Student: What is the target?

Tutor: Holo-[acyl-carrier-protein] synthase from Tenericutes bacterium ADurb.BinA155, possibly just one domain of it. The binder is a nanobody.

Student: Here are the starting sequences.

Target: MAIGCDIVKMSRIKTDPDFVALILSEKEQAIYATRHNKIEFLAGHFAAKEAFLKALGTGLAGAPLKTIEILYQETGAPYIVYNKQQYAVSISHDGEYAMAVVTL

Nanobody: QVQLVESGGGLVQAGDSLTLSCAASGRTDEVNSIGWFRQHPGKEREFVASISLRDGRTYYADSVKGRFTISRDDVKNMVYLQMNSLKPEDTAVYYCAALEFSTVYFHRLFYSYWGQGTQVTVSS

Co-folded model of the target and the binder:
């Protein structure tokens, strides 16, 4: 079992289209378009994907961020989809920070 | 608010060694890591190497592993790229870049501060 975590300062998150497309898949961008707090959403997804890559342990050979999808159950709970498999993630926001924890 | 100045580029023969230097100044307390990118003619900048200013951990692109070494001198605020066993395909403009947050995905769009670049030319 591997665990990854990451914490992101929201002020460092950009909303430029190229930056968003680097981080989010098309499905995630559709969700993003519906959200009021763009930076909070993007920071949470970035933290989750960084945590996933840390847990995976592949470093630079890891997947592009947009291929690691953070999607939501009907309850609003997030989960990760990567290579047709699902993984657990928890995302929190407080003040200027977003953090995520991922288990494989 | 961070300034980066590269030096040490030049013309060398295949098989030679060369050391690039990156001098960092300004608000360097906000920098998490310093890295090197290179740009071949007509191509986008590609990642070469990175060193964390927090814990000294280093990362390398596969194409340079075993030949290039990144290091730092905290007293002088200098980062070095020692390039050994140089090949013609290493010919590029080399850029020093600074990153303000931790990442394991070294994409050029994440970097806020860049030097002006230094040319390295490796002739066969």
């Amino acid at each position: 079992m591997a665990i990854g975590c990451d914490i992101v300062k929201m002020s460092r998150i950009k909303t430029d289209p190229d930056f968003v497309a680097l981080i989010l898949s098309e499905k995630e961008q559709a969700i993003y378009a519906t959200r009021h707090n763009k930076i909070e959403f993007l920071a949470g997804h970035f933290a989750a994907k960084e945590a996933f890559l840390k847990a995976l342990g592949t470093g630079l050979a890891g997947a592009p961020l947009k291929t690691i999808e953070i999607l939501y159950q009907e309850t609003g709970a997030p989960y990760i989809v990567y290579n047709k498999q699902q993984y657990a993630v928890s995302i929190s926001h407080d003040g200027e920070y977003a953090m995520a924890v991922v288990t494989l | 608010q961070v300034q980066l100045v590269e030096s040490g580029g030049g013309l060398v023969q295949a098989g030679d060694s060369l050391t690039l230097s990156c001098a960092a100044s300004g608000r360097t307390d906000e920098v998490n890591s310093i890295g090197w990118f290179r740009q071949h003619p007509g191509k986008e900048r590609e990642f070469v190497a990175s060193i964390s200013l927090r814990d000294g951990r280093t990362y390398y692109a596969d194409s340079v592993k075993g030949r290039f070494t990144i290091s730092r001198d905290d007293v002088k605020n200098m980062v070095y790229l020692q390039m050994n066993s140089l090949k013609p395909e290493d010919t590029a403009v080399y850029y020093c870049a600074a990153l303000e947050f931790s990442t394991v995905y070294f994409h050029r769009l994440f970097y806020s501060y860049w030097g002006q670049g230094t040319q390295v030319t490796v002739s066969s």

Where do they meet?

Tutor: Mainly along the target's helices and neighboring loops, where hydrophobic Phe19, Leu22, Phe46 and Leu65 lie alongside charged Arg12 and Glu50. The nanobody mostly uses its CDR3 loop. Numbering is sequential along each chain, with no antibody scheme. Every structure and effect here is predicted, and nothing comes from binding measurements.

Student: Each candidate is compared with the reference, the best design so far, and every mutation is in the nanobody. What about tryptophan in place of Val104?

Tutor: This CDR3 valine rests against the target's Leu53 and Lys54, and its backbone hydrogen-bonds to Glu50. The candidate ranks about level, so the reference stays. Tryptophan keeps those contacts and reaches the target's Gly57, Thr58, Ala61 and Gly62, but the nanobody loses touch with Leu60, perhaps cancelling any benefit.

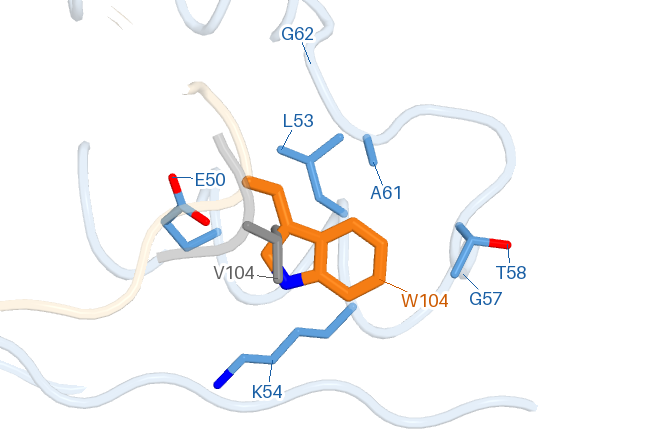
Tryptophan in place of Val104 near the target's Glu50, Leu53 and Lys54, with the old side chain gray, the new one orange and target residues blue. The close-ups each come from a single predicted structure, whose polar contacts are dashed; some don't hold up in repeat predictions, and the text doesn't count them.

Student: And serine in place of Thr103?

Tutor: The threonine hydrogen-bonds to the target's Glu50. Predicted binding is essentially unchanged, and threonine stays. Serine makes the same bond, suggesting that the methyl group adds little.

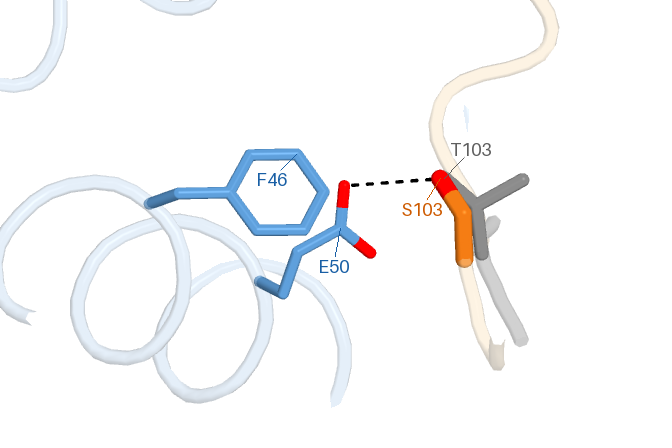
Serine in place of Thr103, beside the target's Phe46 and Glu50.

Student: What does arginine in place of Phe110 do?

Tutor: This CDR3 ring nestles among the target's Phe19, Leu22, Phe46 and Leu65. The mutation brings a large predicted loss. No reliable binding arrangement emerges, probably because a charge is costly to bury among hydrophobic side chains.

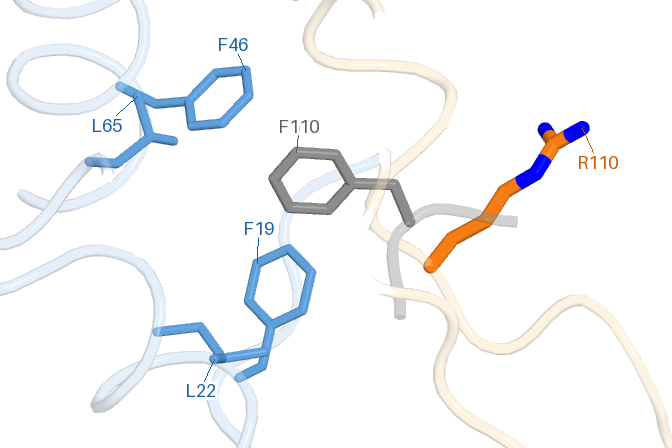
Arginine in place of Phe110, with the target's Phe19, Leu22, Phe46 and Leu65.

Student: How about valine in place of Phe110?

Tutor: That removes the ring from the same patch, and the candidate ranks about the same, leaving the reference unchanged. Valine only grazes the target's Lys14, Phe19 and Leu22. Elsewhere, contacts with Ala63 and Lys14 appear while those with Leu60 vanish. A smaller nonpolar residue seems tolerable here.

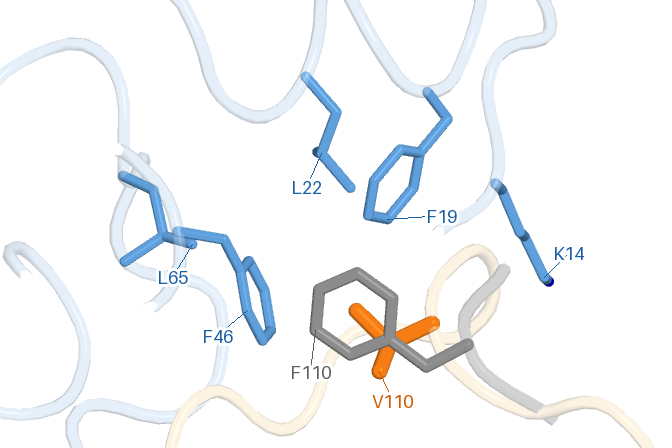
Valine in place of Phe110, with the target's Lys14, Phe19 and Leu22.

Student: And aspartate in place of Phe110?

Tutor: Again the ring's hydrophobic contacts are at stake. This candidate is predicted to bind far worse, and the model cannot place it with confidence. Taken with arginine and valine, that suggests the patch tolerates shrinkage but rejects either charge.

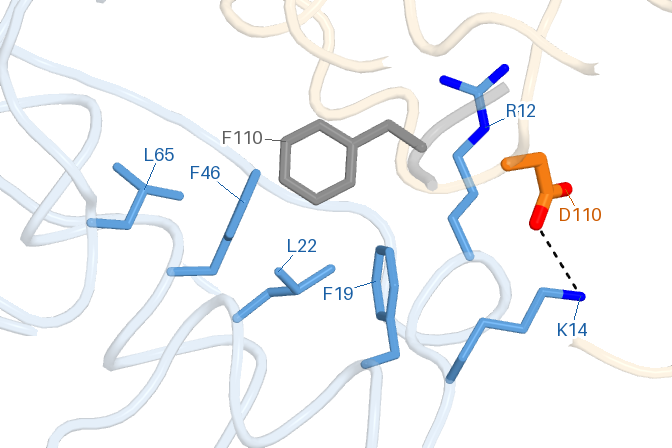
Aspartate in place of Phe110, with the target's Phe19, Leu22, Phe46 and Leu65.

Student: What happens with serine in place of Tyr105?

Tutor: This CDR3 tyrosine lies against the target's Leu22, Pro64 and Leu65. The candidate outperforms the reference in silico and replaces it. Serine makes no lasting contact, but the nanobody shifts. Its Glu30, in CDR1, forms salt bridges with the target's Lys9 and Arg12, and its Tyr59 meets Ala61. Its Phe47 leaves Leu60, and its Val104 leaves Glu50 and Leu53. The gain probably comes from the repositioning more than from serine's own chemistry.

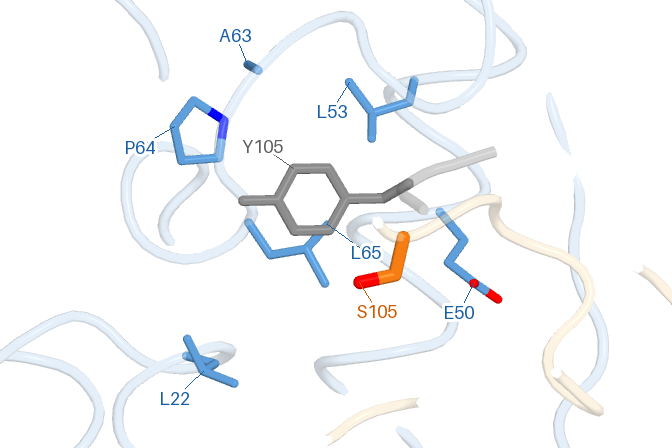
Serine in place of Tyr105, with the target's Leu22, Pro64 and Leu65.

Student: Now consider phenylalanine in place of Tyr59, asparagine in place of Ser102 and phenylalanine in place of Leu109.

Tutor: Tyr59, in CDR2, touches the target's Ala61. In CDR3, Ser102 hydrogen-bonds to Asp6 and Glu50, while Leu109 sits against Asp18, Phe19 and Leu22. The candidate ranks lower. Both phenylalanines keep the old contacts, but asparagine only brushes the acids, and the nanobody's Glu30 loses its salt bridges. Those losses may outweigh new contacts with Glu50, Leu53 and Thr58, though no single mutation can be blamed.

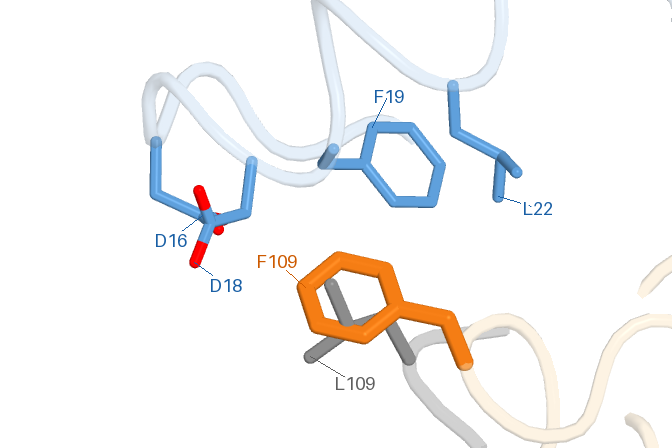
Phenylalanine in place of Leu109, with the target's Asp18, Phe19 and Leu22.

Student: What about methionine in place of Ile34, arginine in place of Thr103 and tyrosine in place of Arg108?

Tutor: Ile34 in CDR1 and Arg108 in CDR3 have no consistent target contact, while Thr103 hydrogen-bonds to the target's Glu50. The result is a predicted gain, and all three mutations enter the reference. Arg103 forms a salt bridge with Glu50, while Met34 and Tyr108 stay clear of the target. The nanobody's Tyr59 releases Ala61, and its Ser102 loses the bond to Asp6. Charge pairing is a plausible cause, but arginine's share is not isolated.

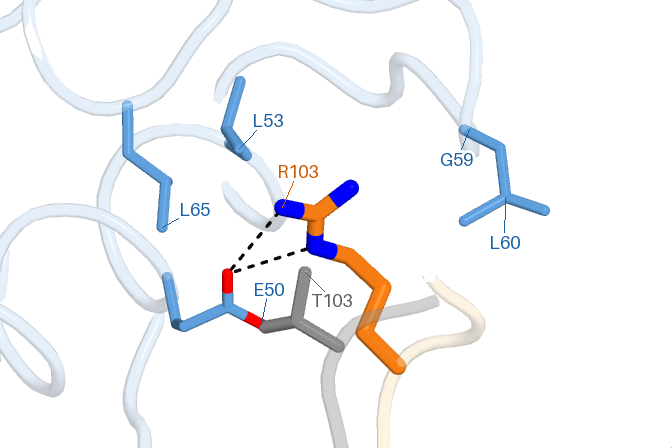
Arginine in place of Thr103, with the target's Glu50, Leu53 and Leu60.

Student: Take leucine in place of Ser102, phenylalanine in place of Leu109 and leucine in place of Phe110.

Tutor: Ser102 now just brushes the target's Asp6. Leu109 touches Asp18, Phe19 and Leu22, with a backbone hydrogen bond to Lys14, and Phe110 meets Phe19, Leu22 and Ile23. By the model, this candidate is much less likely to bind. Its placement is uncertain, so contacts cannot explain why. Leucine may suit the acidic surroundings poorly, or the reshaped neighboring pair may no longer fit.

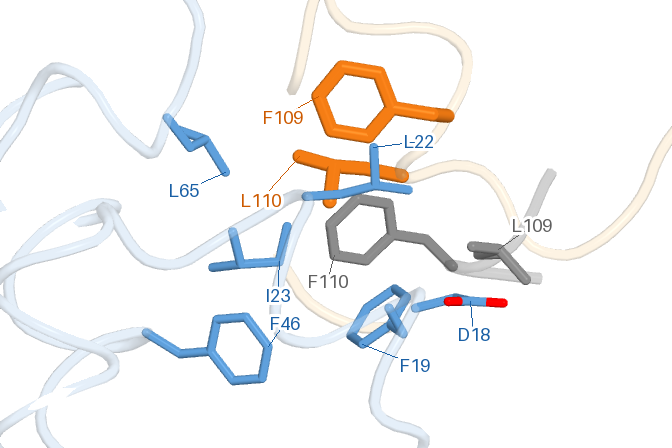
Phenylalanine in place of Leu109 and leucine in place of Phe110, with the target's Phe19, Leu22 and Ile23.

Student: What about tyrosine in place of Ser105, restoring the original residue?

Tutor: The serine has no stable partner on the target. The candidate ranks higher and becomes the reference. Tyrosine now lies against the target's Phe46 and Leu65 and hydrogen-bonds to Glu50, a different setting from its original one. Its value apparently depends on the surrounding loop and how the nanobody sits, which would explain why removing it helps in the earlier design.

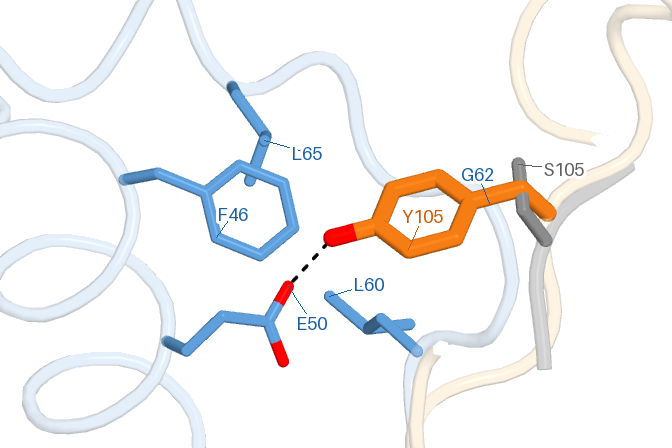
Tyrosine in place of Ser105, with the target's Phe46, Glu50 and Leu65.

Student: How about arginine in place of Ser102, leucine in place of Phe106 and valine in place of Phe110?

Tutor: Ser102 lightly touches the target's Asp6 and Glu50, Phe106 rests on Ala61, and Phe110 on Phe19 and Leu22. The candidate underperforms badly in silico, with no dependable docking. Valine at 110 is tolerated alone in the starting design, so crowding at 102 or losing both rings might be responsible.

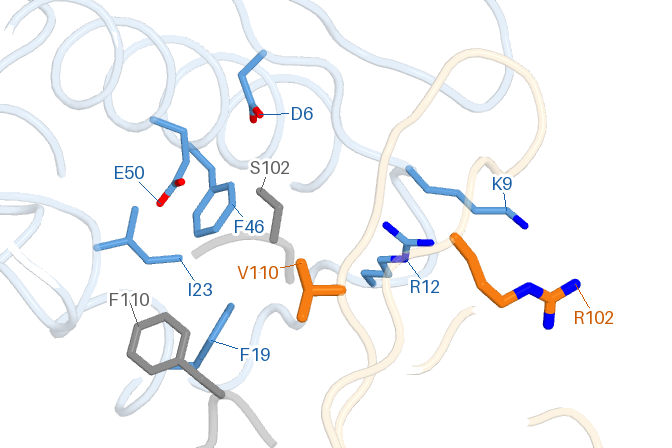
Arginine in place of Ser102 and valine in place of Phe110, overlaid on the reference's pose near the target's Asp6, Phe19 and Glu50.

Student: And aspartate in place of Glu100, lysine in place of Arg103 and arginine in place of Tyr105?

Tutor: Glu100, in CDR3, skims the target's Arg12. Arg103 pairs with Glu50, leans on Leu53 and hydrogen-bonds to the Leu60 backbone. Tyr105 touches Phe46, Leu65 and Glu50. This candidate ranks far lower, and its position is unresolved. Lysine may not reproduce arginine's bonding, and a charge at 105 may suit the hydrophobic neighbors poorly, but the effects cannot be separated.

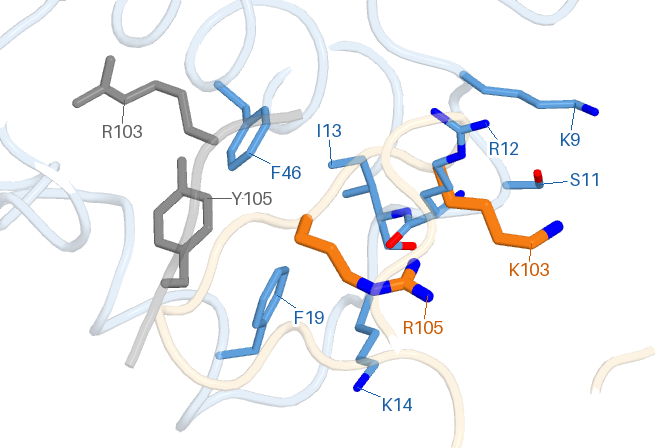
Lysine in place of Arg103 and arginine in place of Tyr105, overlaid on the reference's pose with the target's Arg12, Phe19 and Phe46.

Student: What does tyrosine in place of Glu100 do?

Tutor: The glutamate has only that glancing contact with the target's Arg12. There is no clear predicted gain or loss, so it stays. Tyrosine lies against Arg12, which suggests that a negative charge is not essential here.

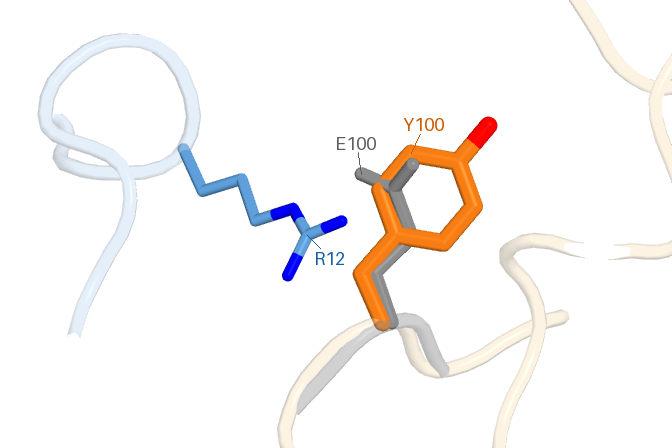
Tyrosine in place of Glu100, beside the target's Arg12.

Student: What about valine in place of Leu109?

Tutor: The leucine spans the target's Asp18, Phe19 and Leu22, and its backbone bonds to Lys14. The candidate is predicted to bind worse. Valine keeps the backbone bond and Phe19, but seems too short to reach Asp18 and Leu22.

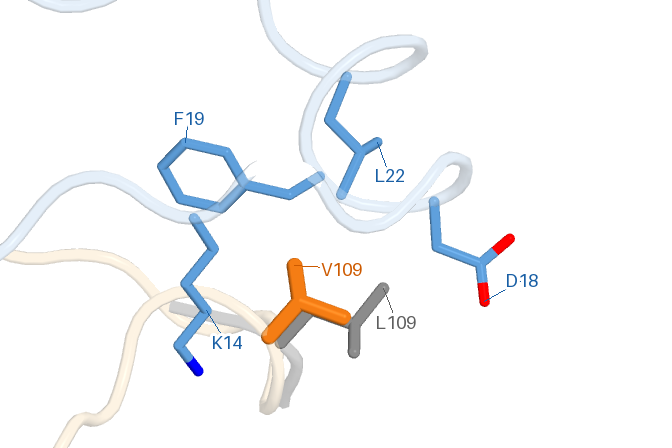
Valine in place of Leu109, with the target's Lys14, Asp18, Phe19 and Leu22.

Student: And isoleucine in place of Leu109?

Tutor: The same contacts are in play, with size unchanged but branching closer to the backbone. This is a predicted loss too. Isoleucine keeps the target's Lys14, Asp18 and Phe19 but misses Leu22, and new contacts elsewhere with Leu60 do not compensate. Leucine's shape probably gives it the reach that both substitutes lack.

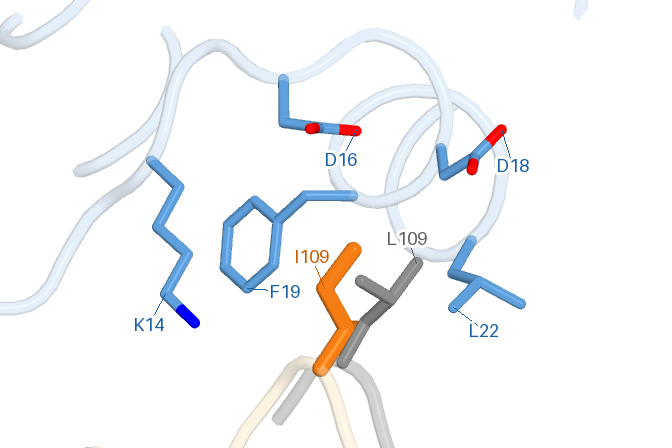
Isoleucine in place of Leu109, with the target's Lys14, Asp18, Phe19 and Leu22.

Student: How does isoleucine in place of Val104 fare?

Tutor: In this reference, the valine has no persistent target contact. The two designs rank about equally, and valine stays. Isoleucine reaches the target's Ala61, but as with tryptophan, extra contact here seems to bring little.

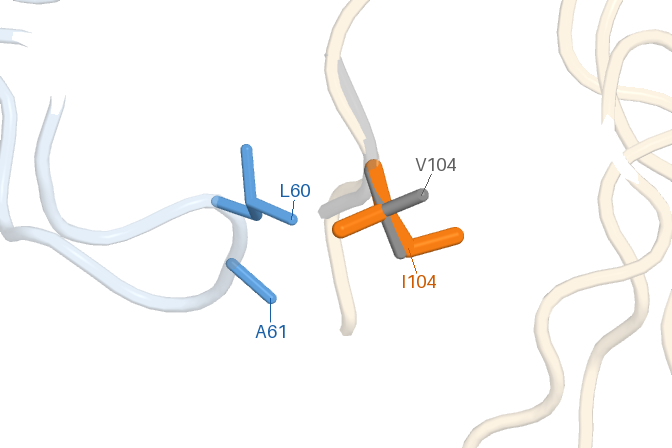
Isoleucine in place of Val104, with the target's Leu60 and Ala61.

Student: What about phenylalanine in place of His107?

Tutor: This CDR3 histidine rests on the target's Leu22. The candidate is far less likely to bind, by the model, and finds no convincing position. The contacts do not explain this, since phenylalanine would ordinarily suit a leucine. Histidine's size or polar ring may help shape the loop.

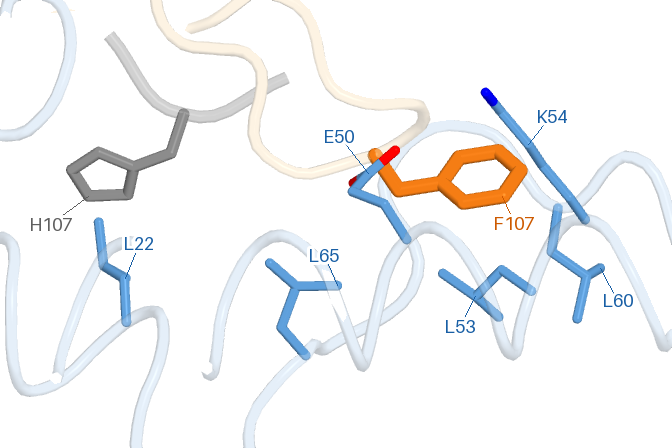
Phenylalanine in place of His107, overlaid on the reference's pose near the target's Leu22, Glu50 and Leu53.

Student: Which design is best overall?

Tutor: The one carrying Met34, Arg103 and Tyr108, with Tyr105 restored. It ranks far higher than the start, although its predicted interface is only moderately confident.

Final nanobody: QVQLVESGGGLVQAGDSLTLSCAASGRTDEVNSMGWFRQHPGKEREFVASISLRDGRTYYADSVKGRFTISRDDVKNMVYLQMNSLKPEDTAVYYCAALEFSRVYFHYLFYSYWGQGTQVTVSS

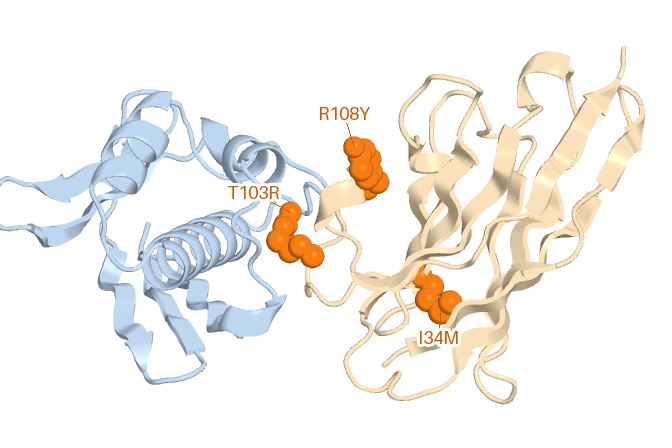
The whole final complex, with the target pale blue, the nanobody pale orange and side chains differing from the start as orange spheres.

Student: So what does this target want from a binder?

Tutor: The predictions favor nonpolar cover for the target's Phe19, Leu22 and Phe46, flanked by complementary charges. On the nanobody, Leu109 and Phe110 lie against Phe19 and Leu22, with Leu109 also bonding to Lys14 through its backbone. Phe101 spans the target's Arg12, Ile13, Phe19 and Phe46, and Phe106 touches Ala61. The nanobody's Arg103 and Tyr105 engage Glu50, while its Glu30 pairs with Lys9 and Arg12. Glu30 and Phe101 are never varied, so their importance is inferred from contacts.

The predictions favor keeping histidine at 107 and leucine at 109, and they argue against charge at 110, valine or isoleucine at 109, and phenylalanine at 107. A small residue at 102 looks safest, though larger ones appear only alongside other mutations. Positions 100 and 104 seem more forgiving, but added bulk there brings no clear predicted gain.